# Side-chain replacements in a nanobody modelled against a cubilin CUB domain

Human cubilin is a large endocytic receptor involved in vitamin B12 uptake and renal protein reabsorption. One of its CUB domains served as the target. The site combined a patch of β-strands with neighbouring loops, where prolines and hydrophobic side chains lay among polar and charged groups.

Target sequence: CGGILTGPYGSIKSPGYPGNYPPGRDCVWIVVTSPDLLVTFTFGTLSLEHHDDCNKDYLEIRDGPLYQDPLLGKFCTTFSVPPLQTTGPFARIHFHSDSQISDQGFHITYLTS

Starting nanobody sequence: EVQLVESGGRLVRTGGSLRLSCAASGFTSSINNMGWFRQAPGKEREVVAAINTRRGIAWHADFVKGRFTISRDNAKNTVYLQMNSLKPEDTAVYYCAAWSVPYTPGDRPELYWGQGTQVTVSS

Structure prediction before any mutation:
């Protein structure tokens, strides 16, 4: 799971989607587009095992390619999430699972523009 | 065929300057972006800077802003990374990369790498 994505749009899914995601995973996707474009994320499915502190299973989206770049969102439950957009040409998507209990996971799409 | 050849990596002292070069050949019309990535031992490869080769629009990672500048020479198909105020944490293998953002969803995106050039910054 994970990798560098250069397509003009695409899908990012938890491992095993539409089945349940496996435990103990860290998947990192880096969206790489042109310096004059931005990345917009639209959420389809987001179904992660909920924990109050968002510290067990979560999906992070960052405004930039680095783990230290500003957070666009961190998600660890099932909510309706409006589209998110970067301020530059790169985004980092990190999925973490650490428990034996899992859920369907996520399916998000991105578009570069 | 696309080839990327980096040069310029060497040992420099903290606070020093260094200029990396990446000579490109064999570009297709779909390749419209170039950039620099770096990888330190035991760390993931990270993007440092990028430039759109047609419009010259550049992007720099926040950790290098004010210190590193990406530029290009269209006449020579060469991209440069000017590195100033170097720090020991800049020590890494620096890779030139070139890529496309394809129009058509079914098209395979293209991403090419050079072989890398070592930059070592001593204290």
């Amino acid at each position: 799971c994970g990798g560098i994505l250069t397509g003009p749009y695409g899908s990012i899914k938890s491992p095993g989607y539409p089945g349940n995601y496996p435990p103990g995973r860290d998947c990192v996707w880096i969206v790489v587009t042109s310096p004059d474009l931005l990345v917009t994320f639209t959420f389809g499915t987001l179904s992660l095992e909920h924990h109050d502190d968002c510290n067990k299973d979560y999906l992070e989206i960052r405004d930039g390619p680095l783990y230290q770049d500003p957070l666009l969102g961190k998600f660890c439950t099932t909510f309706s999430v409006p589209p998110l957009q970067t301020t530059g040409p790169f985004a980092r998507i990190h999925f973490h699972s650490d428990s034996q209990i899992s859920d369907q996971g996520f399916h998000i799409t991105y578009l570069t523009s | 065929e696309v080839q990327l050849v980096e040069s310029g990596g060497r040992l420099v002292r903290t606070g020093g300057s260094l200029r990396l070069s990446c000579a490109a050949s064999g570009f297709t019309s779909s390749i419209n972006n170039m950039g620099w990535f770096r990888q330190a031992p035991g760390k993931e490869r990270e993007v440092v800077a990028a430039i759109n080769t047609r419009r010259g629009i550049a992007w720099h990672a926040d950790f290098v802003k004010g210190r590193f500048t990406i530029s290009r020479d269209n006449a020579k198909n060469t991209v440069y990374l000017q590195m100033n105020s170097l720090k020991p944490e800049d020590t890494a293998v620096y890779y030139c990369a070139a890529w496309s953002v394809p129009y058509t969803p079914g098209d395979r995106p293209e991403l090419y790498w050079g072989q890398g050039t070592q930059v070592t910054v001593s204290s």

All structures and binding effects described here were predicted by computation, and none was measured. Residues were numbered sequentially along each chain, without an antibody numbering scheme.

In the starting model, the binder's CDR1 and CDR2 loops met target S34, P35 and D36, with CDR2 also reaching P89 and F90. CDR3 lay across target I4, T6, P8, V32 and T33, while the framework's contacts included target P65, L66 and R92. At each step, a script made replacements in the parent, meaning the best design so far, and the variant was compared with that parent.

## 1. Positions 33 and 105

The first step replaced N with D at position 33 in CDR1 and changed P to R at position 105 in CDR3. Binder N33 had rested against target S34 and hydrogen-bonded to it, whereas P105 had only grazed target Y9.

The pair was disfavored by the calculation, and the starting design remained the parent. The variant could not be placed confidently on the target. Aspartate lacks the hydrogen-bond donor of asparagine and may have brought an unwelcome charge near the loop bearing target D36, although loss of the rigid proline could also have mattered.

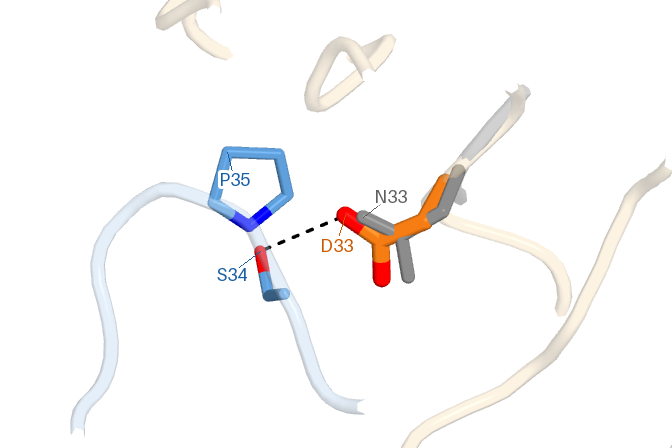
N to D at position 33 is shown with target S34 and P35, with the old side chain gray, the new one orange and target residues blue. Only one of the repeated predictions is pictured each time, with dashes for its possible hydrogen bonds; the text counts only contacts that most of the models share.

## 2. Positions 102 and 111

Both replacements lay in CDR3: P to Q at position 102 and L to I at position 111. The proline had sat against target P8, and the leucine against target I4.

The calculation strongly favored this variant, which became the parent. Yet Q102 only brushed target P8, and I111 made light contact with target I4 and T6. Elsewhere, binder N52 gained a hydrogen bond to target S34, and binder Y103 took over from V101 against target P8. The lighter contacts at the replaced positions did not explain the gain, which may have come from a resettling of the loops.

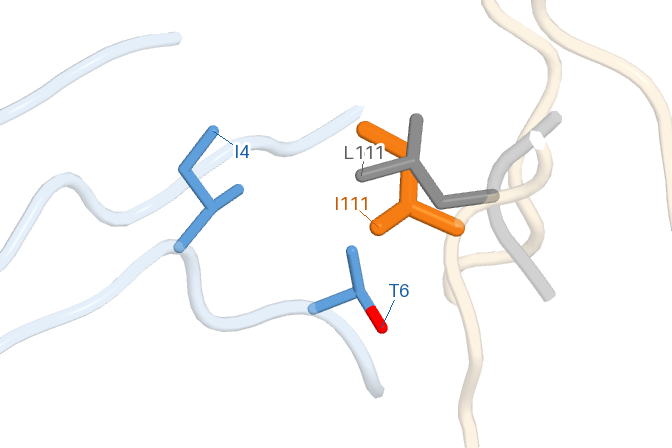
L to I at position 111 is shown beside target I4 and T6.

## 3. Positions 57 and 110

This step combined I to T at position 57 in CDR2 with E to S at position 110 in CDR3. Binder I57 had lain against target P35 and D36, while E110 had just reached target T6.

The result was slightly favored, and both replacements were carried forward. T57 and S110 kept much the same contacts as their predecessors, leaving no clear structural explanation. A small polar side chain may simply have suited the surroundings of target D36 better than isoleucine.

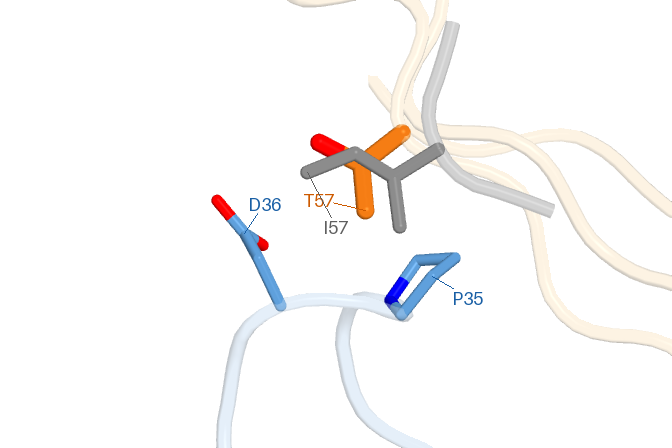
I to T at position 57 is drawn with target P35 and D36.

## 4. Positions 53 and 111

The next replacements were T to V at position 53 in CDR2 and I to A at position 111 in CDR3. T53 had no persistent contact with the target, whereas I111, in this parent, rested on target I4.

The calculation strongly disfavored the pair, so the parent was kept. V53 likewise found no steady partner, and A111 lay against target T6. Binder F37 gained contact with target I4 and V32, and S110 hydrogen-bonded to target T6. However, the hydrogen bonds from binder N52 to target S34 and from W99 to the target T33 backbone disappeared. Shortening residue 111 may have shifted the interface at their expense, though V53 could also have disturbed its neighbour N52.

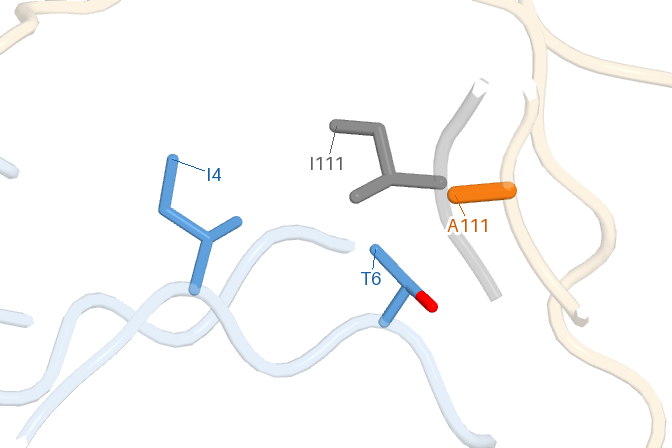
I to A at position 111 appears alongside target I4 and T6.

## 5. Positions 59 and 110

W to I at position 59 in CDR2 was paired with S to Y at position 110 in CDR3. The tryptophan had covered target P35, P89 and F90, and the serine had lightly touched target T6.

This combination was heavily disfavored and was discarded. No reliable binding arrangement emerged. A broad indole ring suits a surface of proline and phenylalanine rings, which isoleucine probably covered less well, but the bulky tyrosine may also have crowded target T6.

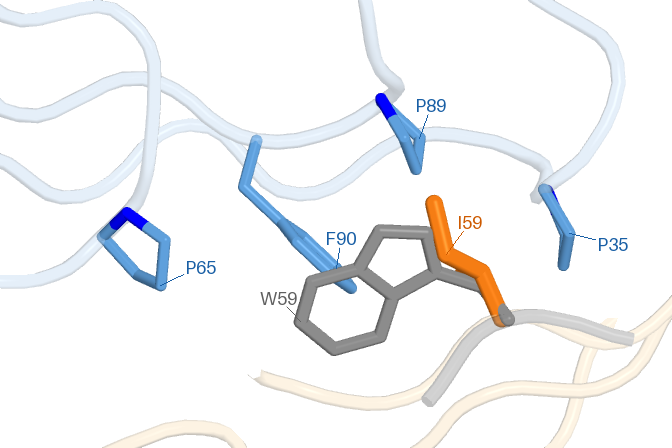
W to I at position 59 is shown with target P35, P65, P89 and F90.

## 6. Positions 50, 103 and 111

This step introduced A to I at position 50 in CDR2, together with Y to M at position 103 and I to H at position 111 in CDR3. A50 had scarcely reached target P35 and F90, Y103 had leaned on target P8, and I111 had contacted target I4.

By a slight margin, the calculation favored the variant, making it the parent. I50 nestled against target S34, P35, P89 and F90, and M103 lay along target P8 and Y9, while H111 only skimmed target I4 and T6. Binder T57 and S110 gained hydrogen bonds to target D36 and T6, respectively, although T57 lost contact with target P35, and V101 with target S34. Isoleucine plausibly filled space that alanine had left empty, with losses elsewhere offsetting part of the benefit.

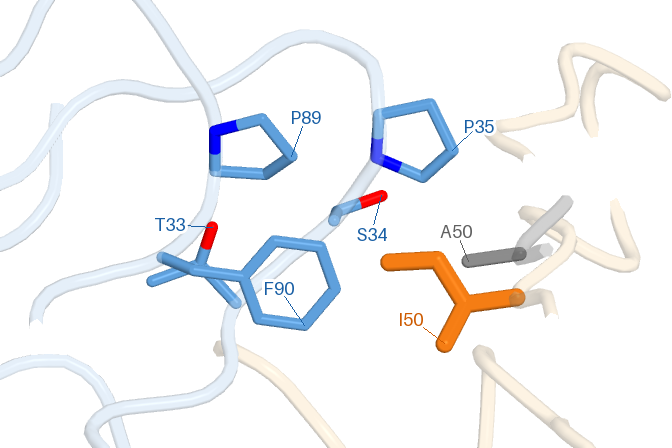
A to I at position 50 is drawn among target T33, S34, P35, P89 and F90.

## 7. Positions 33 and 50

The replacements were N to H at position 33 in CDR1 and I to Y at position 50 in CDR2. N33 had hydrogen-bonded to target S34, and I50 had contacted the same serine along with target P35, P89 and F90.

The variant was strongly disfavored by the calculation, and the parent stood. Its placement was too uncertain for contacts to be assigned. Both replacements introduced rings near target S34, so crowding was a plausible cause, though neither could be blamed alone.

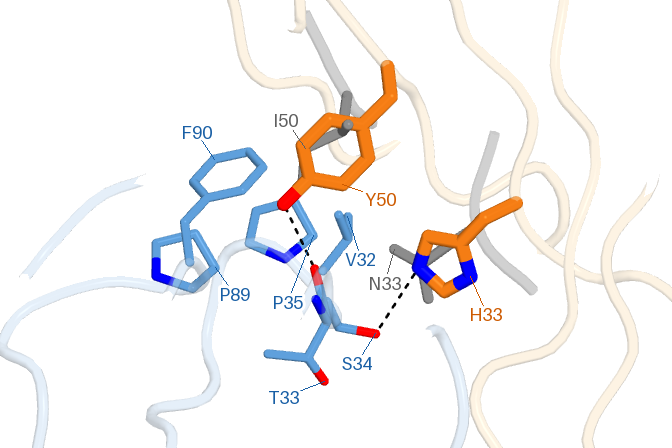
I to Y at position 50 and N to H at position 33 are shown with target V32, T33, S34, P35, P89 and F90.

## 8. Positions 99 and 102

Within CDR3, W to A at position 99 accompanied Q to P at position 102, a return to the starting residue. W99 had lain against target T6 and V32 while hydrogen-bonding to the backbone of target T33. Q102 had grazed target P8.

The calculation disfavored these replacements by a wide margin, and neither was kept. No dependable model of the complex resulted. Alanine offers neither the surface nor the ring NH of tryptophan, which probably mattered, although the restored proline may also have constrained the loop.

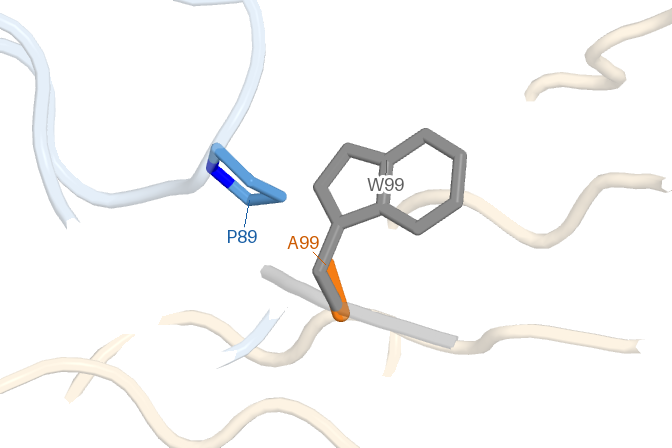
W to A at position 99 is shown with target P89, with the parent binder superimposed on the variant's pose.

## 9. Positions 57, 99 and 103

Here T to I at position 57 in CDR2 was combined with W to I at position 99 and M to Y at position 103 in CDR3. T57 had hydrogen-bonded to target D36, W99 had engaged target T6, V32 and T33, and M103 had spanned target P8 and Y9.

Strongly disfavored, this variant did not displace the parent, and its position on the target remained unresolved. Isoleucine at 99 was still hydrophobic but lacked the flat ring and its hydrogen-bond donor, so hydrophobicity alone may have been insufficient. The reversions at 57 and 103 prevented a firm attribution.

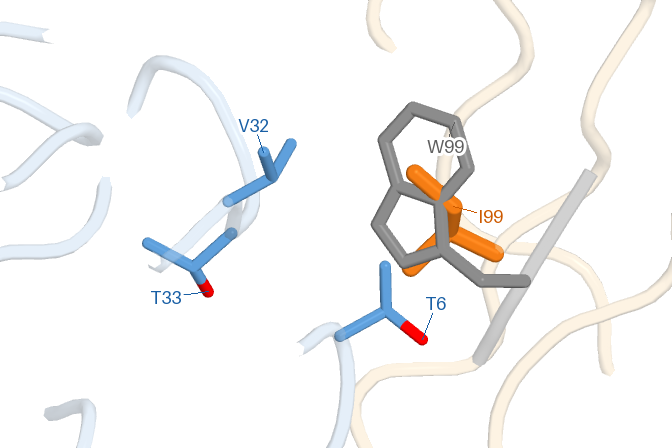
W to I at position 99 appears with target T6, V32 and T33.

## 10. Positions 100 and 111

CDR3 received S to H at position 100 and H to D at position 111. Both old residues had made only glancing contacts, S100 with target G7 and H111 with target I4 and T6.

The calculation disfavored the pair, leaving the parent unchanged. H100 brushed target T6, G7 and P8, and D111 settled against target T6. Binder F37 and R45 gained contact with target I4, and I50 with target V32, but W59 left target P89 and M103 left target P8 and Y9. The binder appeared to have shifted toward the strands, perhaps giving up more useful contacts with the loops.

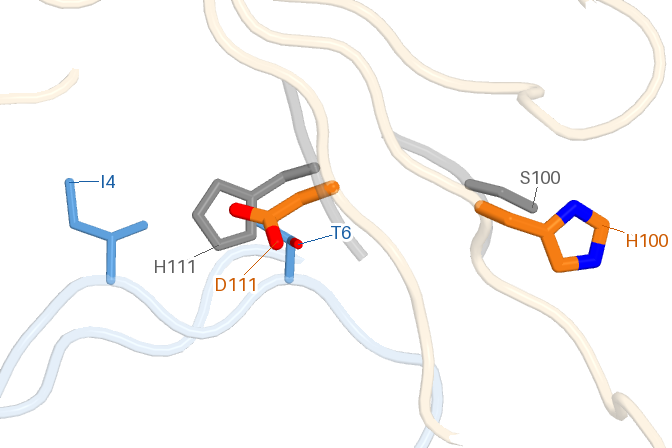
S to H at position 100 and H to D at position 111 are drawn with target I4 and T6.

## 11. Positions 57 and 59

In CDR2, T to H at position 57 was made alongside W to Y at position 59. T57 had touched and hydrogen-bonded to target D36, while W59 had rested across target P35, P89 and F90.

The outcome was strongly disfavored, and the parent was retained. The prediction gave no trustworthy placement. Tyrosine, though aromatic, may have been too small to stand in for tryptophan, or histidine may have fitted poorly where the compact threonine had met target D36.

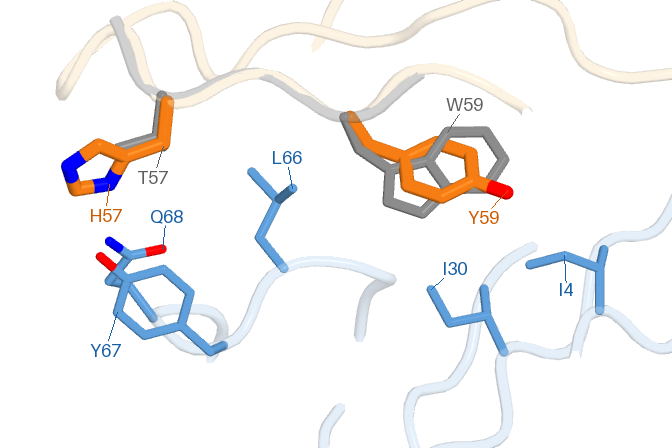
W to Y at position 59 and T to H at position 57 are shown with target I4, I30, L66, Y67 and Q68, with the parent binder overlaid on the variant's pose.

## 12. Positions 57, 99 and 103

This step combined T to I at position 57, W to A at position 99 and M to Y at position 103. In the parent, T57 bonded to target D36, W99 met target T6, V32 and T33, and M103 touched target P8 and Y9.

The calculation strongly disfavored the set, which was dropped without yielding a confident complex. It differed from step 9 only in having alanine at 99, and neither aliphatic residue sustained the modelled interface in this background. Loss of the indole was a likely cause, though the shared reversions may have contributed.

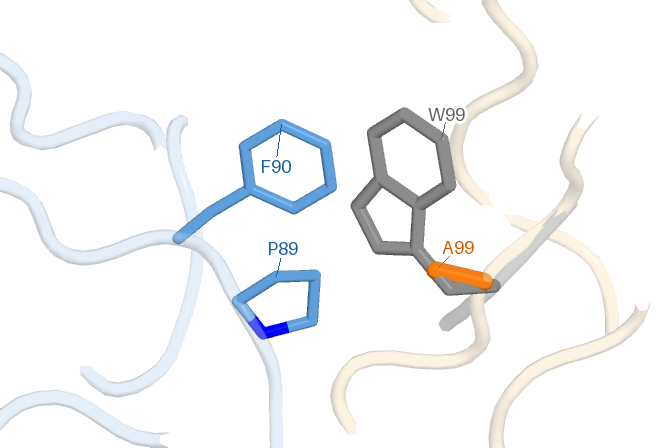
W to A at position 99 is drawn with target P89 and F90, with the parent binder superimposed on the variant's pose.

## 13. Positions 99 and 101

W to Q at position 99 was joined by V to L at position 101, both in CDR3. W99 had contacted target T6 and V32 and bonded to the T33 backbone, while V101 had sat against target T33 and L37.

These replacements were heavily disfavored by the calculation and were not adopted. New contacts could not be read with confidence. Glutamine can donate a hydrogen bond but lacks a broad nonpolar face, suggesting that a donor alone was inadequate. The longer leucine may also have fitted poorly.

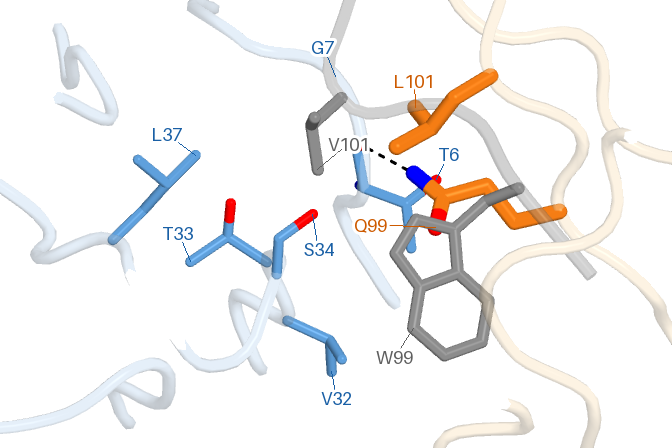
W to Q at position 99 and V to L at position 101 appear with target T6, G7, V32, T33, S34 and L37.

## 14. Positions 52 and 55

CDR2 was altered by N to L at position 52 and R to K at position 55. N52 had hydrogen-bonded to target S34, and R55 had formed a salt bridge with target D36.

The parent stayed in place, as the calculation strongly disfavored the variant and produced no convincing bound orientation. Leucine could not supply the side-chain hydrogen bond, while lysine kept the charge but lacked the reach and planar donor group of arginine. Either difference might have accounted for the result.

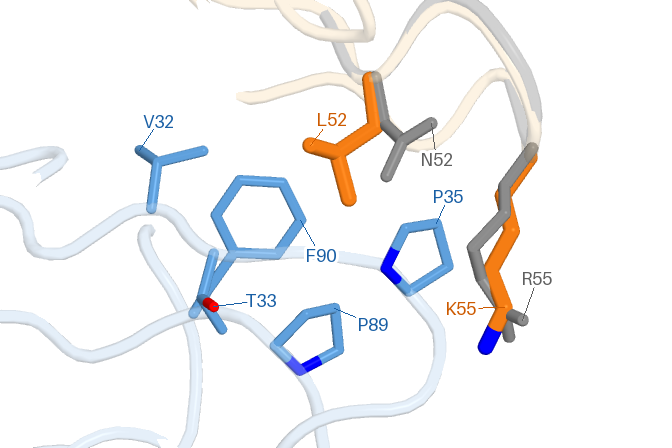
N to L at position 52 and R to K at position 55 are shown with target V32, T33, P35, P89 and F90, with the parent binder overlaid on the variant's pose.

## 15. Positions 57 and 102

T to I at position 57 in CDR2 and Q to P at position 102 in CDR3 both restored starting residues. T57 had hydrogen-bonded to target D36, and Q102 had made slight contact with target P8.

The double reversion was strongly disfavored, and the parent was kept. I57 lay against target P35 with no bond to D36, and P102 rested on target P8. Binder F37 and R45 reached target I4, and I50 reached target V32, but the salt bridge from binder E44 to target R92 was lost, as were the contacts of M103 with target P8 and Y9. The missing hydroxyl, a stiffer CDR3 or both may have caused a shift resembling that of step 10.

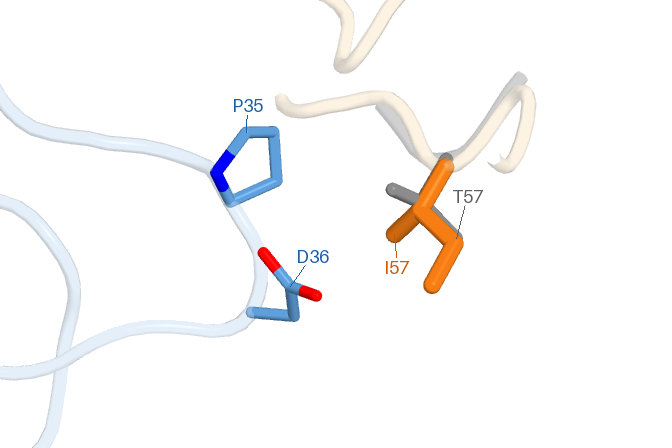
T to I at position 57 is shown beside target P35 and D36.

## The resulting design

The best design overall came from step 6. Relative to the start, it carried A to I at position 50, I to T at position 57, P to Q at position 102, Y to M at position 103, E to S at position 110 and L to H at position 111. The calculation strongly favored it over the starting nanobody, and its interface was predicted with moderate confidence.

Final nanobody sequence: EVQLVESGGRLVRTGGSLRLSCAASGFTSSINNMGWFRQAPGKEREVVAIINTRRGTAWHADFVKGRFTISRDNAKNTVYLQMNSLKPEDTAVYYCAAWSVQMTPGDRPSHYWGQGTQVTVSS

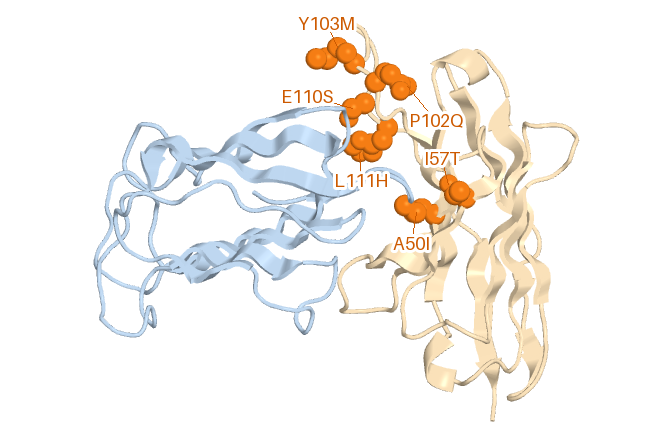
The whole final complex is shown with the target pale blue, the binder pale orange and the side chains that differ from the start as orange spheres.

## What the target asked of a binder

Because replacements were always made in combination, the preferences at individual positions remained inferences. Along the target loop from S34 to D36, the predictions favored polar partners on the binder: N33 and N52 hydrogen-bonding to the serine, and R55 and T57 offering the aspartate a positive charge and a hydroxyl. Over target P35, P89 and F90, they favored hydrophobic cover from a branched I50 and a broad W59. Binder W99 combined nonpolar contact at target T6 and V32 with a bond to the T33 backbone, and every variant lacking it was strongly disfavored.

Around this core, the favored binder placed a flexible M103 against target P8 and Y9, a small polar S110 at target T6, and V101 against target T33 and L37. Its framework supplied the E44 salt bridge to target R92 and nonpolar contacts through V47, F63 and W113.

The predictions argued against replacing either W59 or W99, removing the polar partners of target S34 and D36, or introducing rings at positions 33 and 50 together. Variants that restored proline at 102, or placed alanine or aspartate at 111, were also disfavored. Closer contact at those two positions was a poor guide to the outcome, and the predictions instead favored designs that kept the central hydrogen bonds and hydrophobic cover intact together.